A binder for this site on a Methanomicrobiales protein adenylyltransferase faces mixed chemistry. Phenylalanines, leucines and isoleucines, which favor burial, share the surface with acidic and basic side chains, which need water or a polar partner.

Target sequence: MPNKTPDKVINQVKAIKPLLSEQYHITRIGIFGSVIRGDYTDESDIDILVEFSEPPGLFKFLEIENYLSDTLNAPVDLVEITGIKTRLKDRILSEVAYV

The starting design, an 88-residue minibinder with three helices: NEEERRERARLIRKLVKRKARRIRRRIEEEGPLYSVLMYVQLRLLLKRGIEAAKHEKEFQAFLKAILKKVEEEIEEAEEEAEEEEEEQ

Predicted starting complex, target first:
Amino acid sequence: MPNKTPDKVINQVKAIKPLLSEQYHITRIGIFGSVIRGDYTDESDIDILVEFSEPPGLFKFLEIENYLSDTLNAPVDLVEITGIKTRLKDRILSEVAYV
Amino acid sequence: NEEERRERARLIRKLVKRKARRIRRRIEEEGPLYSVLMYVQLRLLLKRGIEAAKHEKEFQAFLKAILKKVEEEIEEAEEEAEEEEEEQ
């Protein structure tokens, strides 16, 4: 069994959510992709959807992504919903589990 | 200073290479939908970086070159996604 079950990942993110909100201006955070669909392995990326009240610049965004990857002990693909076409947005929103 | 600017460019090159490799792997495993998501996010970050680098012409040009490649990949992936929908 992989070490990153949906519940384990959700709980890990929930634990750091106050820091993400205060330090990184994150207003919503959710998990989607293979972890939520149940077809994940220990090598699978964790797909995370975020919304910011104050969007970060290039390097700050990468810092946040690296922090999440280190904290979750897995590669993280951090995705902002901004700029994604409406159709793709609907697909992501249909499966996302908000924390 | 110049060494800090060179260090930032080096970090971005490494990060872009790493993301490109991960995107290729995910296309093979999960199909084009998530590759579009990853390229779109990379495009958004690059546009922010280009704006922030408006006083650093070489770094800005480097980011613009990467952005051009990313936009070509997005266009290709979006065309593939539209063709799949029309065939249904």

All structures and changes in binding described here are predictions, not measurements. Each design makes one or more swaps in the baseline, the best binder so far, and is compared with it.

## Design 1: R8E

No effect on affinity is expected from R8E. In helix 1, the binder's R8 only grazes target F59, and glutamate finds no lasting partner. The charge reversal seems to have little to disrupt, and the baseline stands.

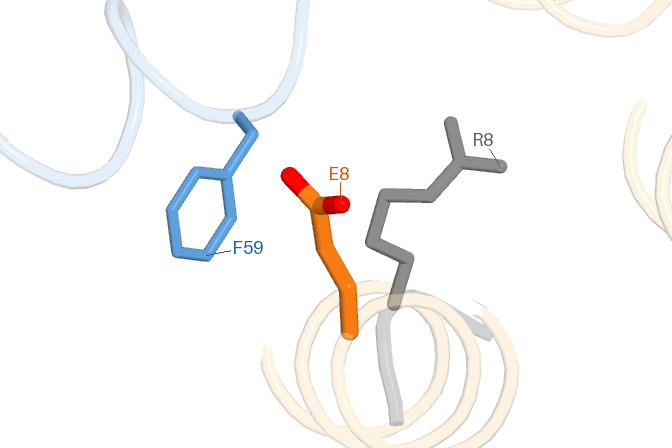
R8E beside target F59, with the old side chain gray, the new one orange and target residues blue. In every panel, a dashed line is a polar contact in that particular model; the text counts only contacts that most of the models share.

## Design 2: R48T

The R48T variant's predicted grip on the target is looser than before. From helix 2, arginine hydrogen-bonds to the backbone of target P56 and forms a salt bridge with target E80. Threonine rests against target G57 but makes neither link, probably because it is short and uncharged. R48 stays.

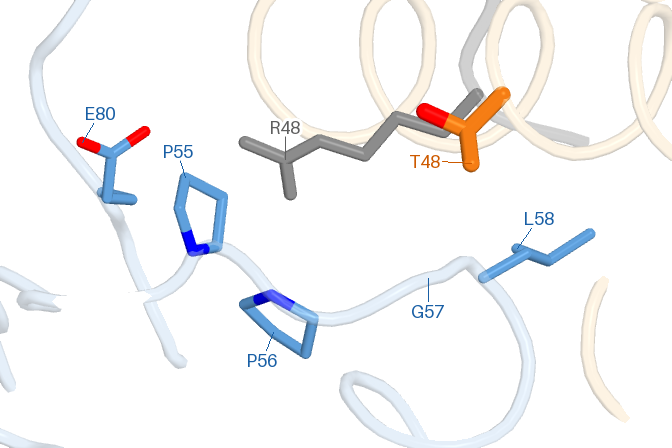
R48T with target P55, P56, G57, L58 and E80.

## Design 3: R43N

With R43N, the binder is expected to bind just as tightly. Neither side chain at this helix 2 position holds a contact with the target, and the swap is set aside.

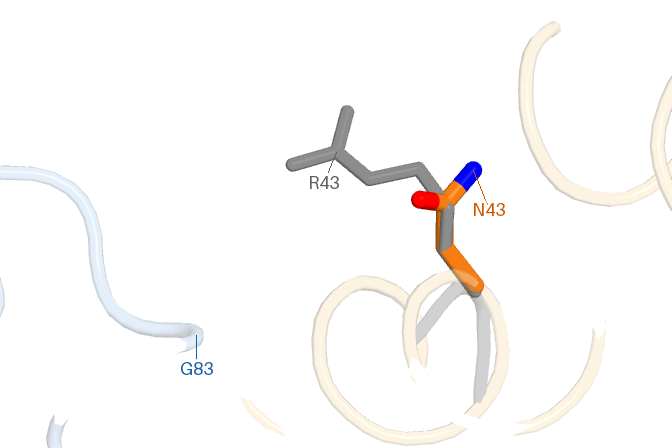
R43N near target G83.

## Design 4: R8Y

Predicted binding stays put with R8Y. Tyrosine lies against target F59, which arginine only brushed. Pairing aromatic rings is chemically reasonable, but an added contact need not improve a design. The baseline keeps R8.

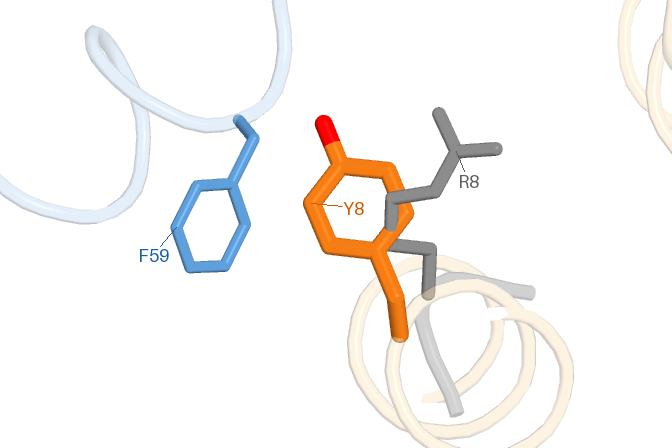
R8Y beside target F59.

## Design 5: E30M

Given E30M, the binder will likely bind the target no differently. This loop residue trades a glancing contact with target R37 for one with target R91. Salt bridges appear from binder R18 to target E65 and from binder E29 to target R37, while binder Q41 leaves target F61. These changes may offset one another, and the swap is dropped.

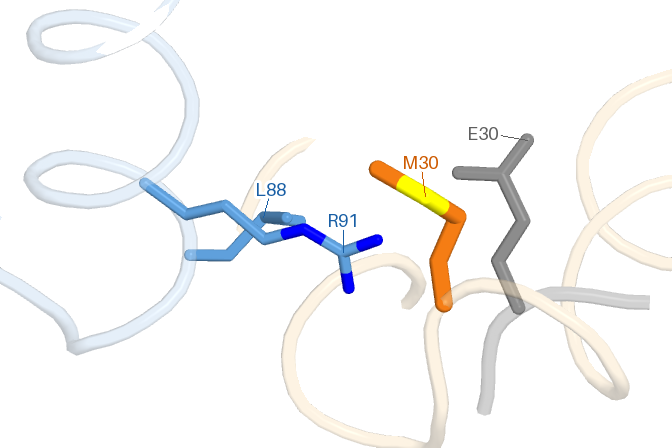
E30M with target L88 and R91.

## Design 6: L37W/Q41K

With L37W/Q41K, binding is expected to fall far below the baseline. Both positions lie in helix 2. The binder's L37 nestles among target F32, I84 and I92, while its Q41 touches target F61, V79 and E80 and hydrogen-bonds to the E80 backbone.

The variant cannot be placed reliably on the target, so its contacts are unknown. Tryptophan may be too bulky, or lysine may bury a charge, but neither swap can be singled out. Both are discarded.

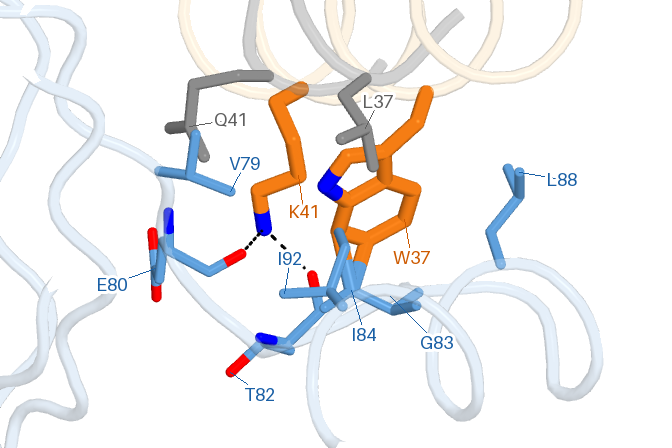
L37W/Q41K with target V79, E80, T82, G83, I84, L88 and I92.

## Design 7: R48N

The predicted effect of R48N on affinity is detrimental. Asparagine loses the links to target P56 and E80 and gains no stable replacement. Together with the threonine result, this suggests that polarity is not enough and that arginine's reach and charge matter. R48 again stays.

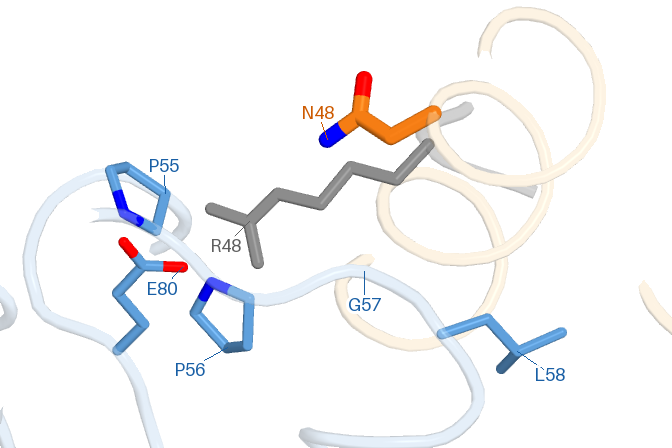
R48N with target P55, P56, G57, L58 and E80.

## Design 8: R26E

The R26E variant's modelled hold on the target is weaker than before. In helix 1, the binder's R26 forms salt bridges with target D45, D47 and D77. Glutamate loses them and is presumably repelled by this acidic cluster, so the baseline retains arginine.

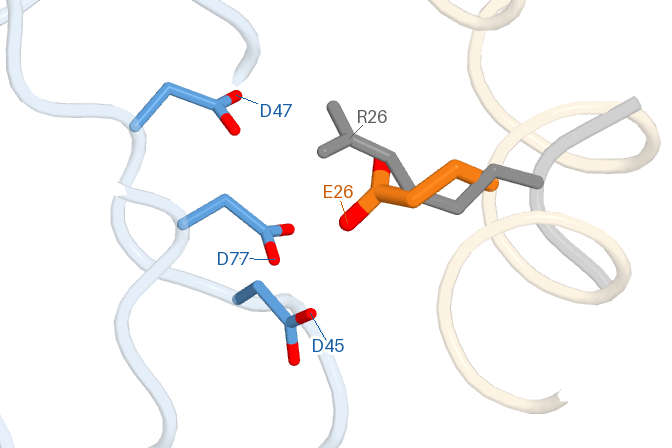
R26E with target D45, D47 and D77.

## Design 9: E86A

With E86A, the binder is expected to bind more tightly. Neither residue at this helix 3 position steadily touches the target, and although binder R26 now leans on target D45, the contacts do not really explain the gain. Alanine may steady the helix by easing repulsion in a glutamate-rich stretch. E86A enters the baseline.

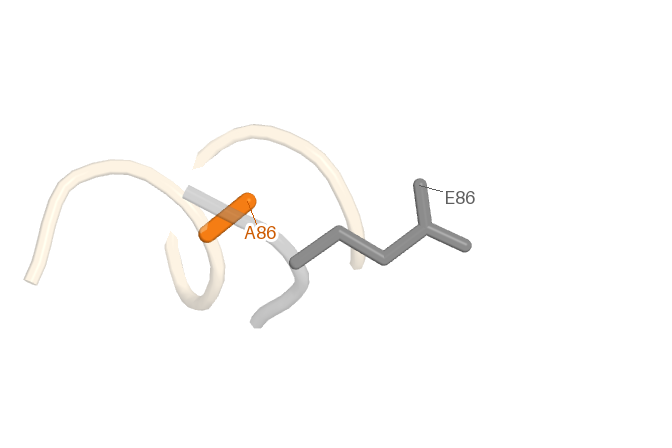
E86A, with no target residue close enough to draw.

## Design 10: L15Q

Computed binding holds level with L15Q. In helix 1, glutamine sits against target L62 as leucine did, so this spot appears to tolerate a polar group. Elsewhere, binder L63 meets target L58, and the losses include the salt bridge from binder K19 to target D77. The baseline keeps L15.

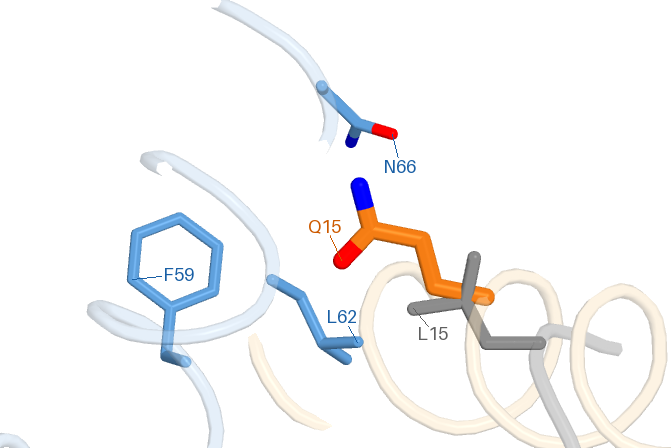
L15Q with target F59, L62 and N66.

## Design 11: L44K

If the binder is given L44K, it will likely bind no better or worse. In helix 2, leucine's packing against target E80 gives way to a hydrogen bond from lysine to the backbone of target T82, and binder V40 loses touch with target G83. The trade looks even, and the baseline is unchanged.

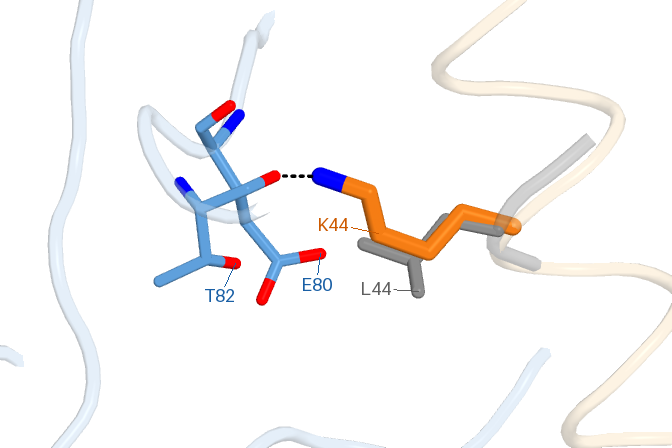
L44K with target E80 and T82.

## Design 12: R22K/L45G

For R22K/L45G, binding is expected to decrease relative to the baseline. In helix 1, lysine preserves arginine's salt bridges with target D45 and D77 but loses its hydrogen bond to the backbone of target V76. In helix 2, leucine packed against target L58 and F61, whereas glycine scarcely reaches L58 and also tends to destabilize helices. Either swap could be responsible, and neither is kept.

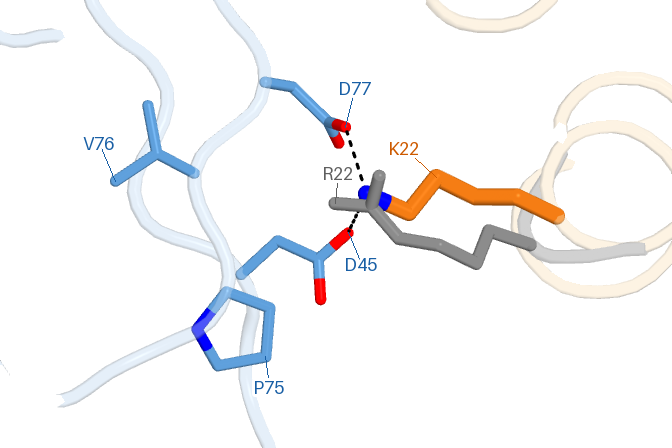
R22K with target D45, P75, V76 and D77.

## Design 13: L44K/E85L

The computed effect of L44K/E85L on affinity is beneficial. Lysine replaces packing against target E80 with hydrogen bonds to the backbones of target E80 and T82. In helix 3, binder position 85 exchanges a salt bridge with target R91 for packing against target R87, while binder Q88 picks up a hydrogen bond to target R91.

L44K alone was neutral on this same baseline, which points to E85L, by itself or in concert with the lysine. Leucine may suit the nonpolar stem of the target's arginine. Both swaps carry forward.

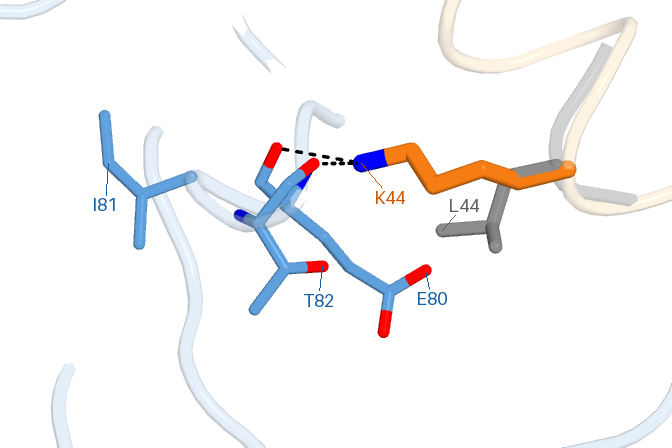
L44K with target E80, I81 and T82.

## Design 14: Y39R

The Y39R variant's predicted grip is tighter than before. Neither side chain at this helix 2 position engages the target consistently, so direct contacts offer no explanation. Elsewhere, binder L15 meets target F59 and binder V16 meets target L58, while binder Y34 and L37 lose some contacts. Added positive charge may complement the target's acidic groups from a distance. Y39R joins the baseline.

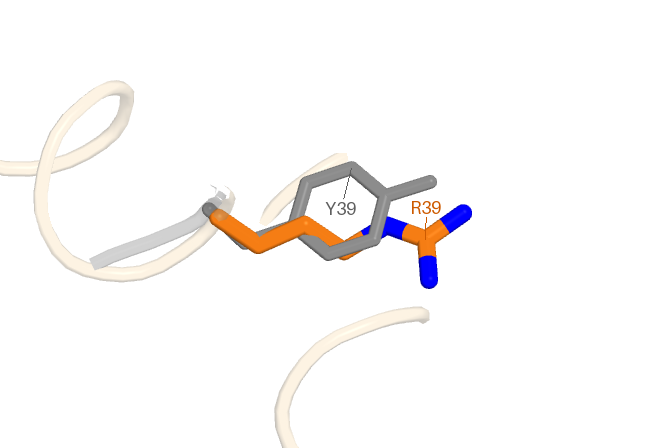
Y39R, with no target residue near enough to show.

## Design 15: K19L

With K19L, tighter binding is expected. In helix 1, lysine touched target L62 and formed a salt bridge with target E65, yet leucine has no steady partner. Binder R22 and R26 also let go of target D45. In return, binder Y34 packs against target I92 and regains a hydrogen bond to target E95, and binder L37 returns to target V79. The benefit may come indirectly, from better seating of helix 2. K19L is kept.

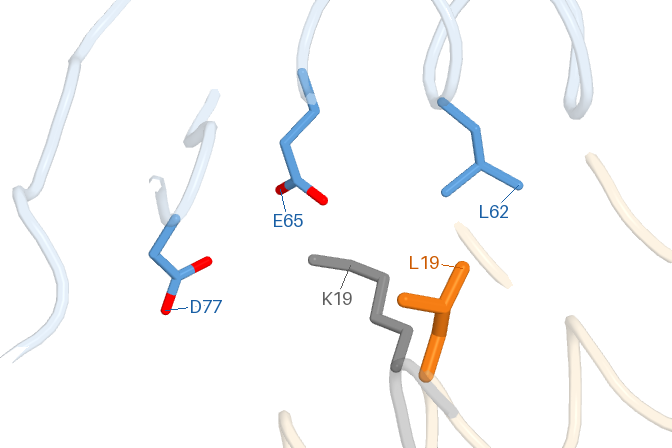
K19L with target L62, E65 and D77.

## Design 16: L37K

Predicted binding goes down sharply with L37K. Leucine fits among target F32, V79, I81 and I92, and of these lysine retains only F32. The binder shifts, and its Y34 loses target F32, I92 and E95. Placing a charge in this oily patch is the likely cost, and the swap is rejected.

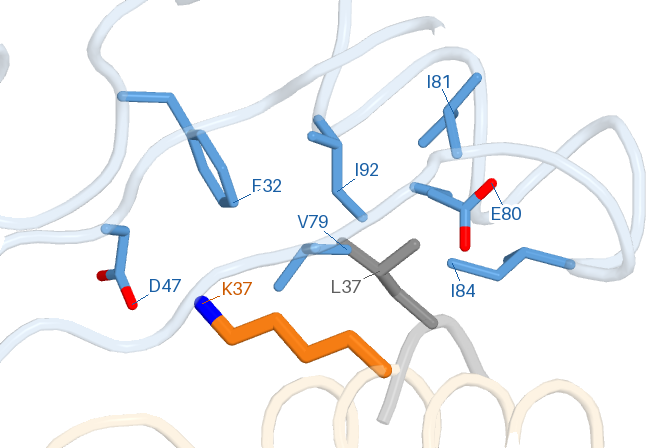
L37K with target F32, D47, V79, E80, I81, I84 and I92.

## What the predictions favor

The best design carries K19L/Y39R/L44K/E85L/E86A and is predicted to bind far better than the start.

Final sequence: NEEERRERARLIRKLVKRLARRIRRRIEEEGPLYSVLMRVQLRKLLKRGIEAAKHEKEFQAFLKAILKKVEEEIEEAEEEAEEELAEQ

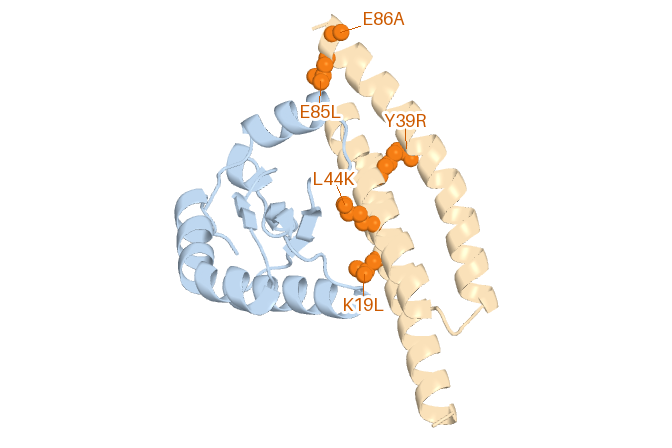
The final complex, with the target pale blue, the binder pale orange and the side chains that differ from the start as orange spheres.

The predictions favor a medium-sized hydrophobic side chain at binder position 37, where leucine meets target F32, V79, I81 and I92. Binder L33, Y34 and Q41 extend this helix 2 surface, though none is tested alone. Two binder arginines supply polar anchors: R26 faces target D47 and D77, and R48 reaches target E80 and the P56 backbone.

Around that core, the models prefer binder L85, which ends up against target L88 and R91, together with binder K44, which hydrogen-bonds to target T82. They also favor binder L19, R39 and A86, although none has a steady target contact. They argue against a charge at binder position 37, an acid at 26, short polar side chains at 48, and the paired swaps L37W/Q41K and R22K/L45G.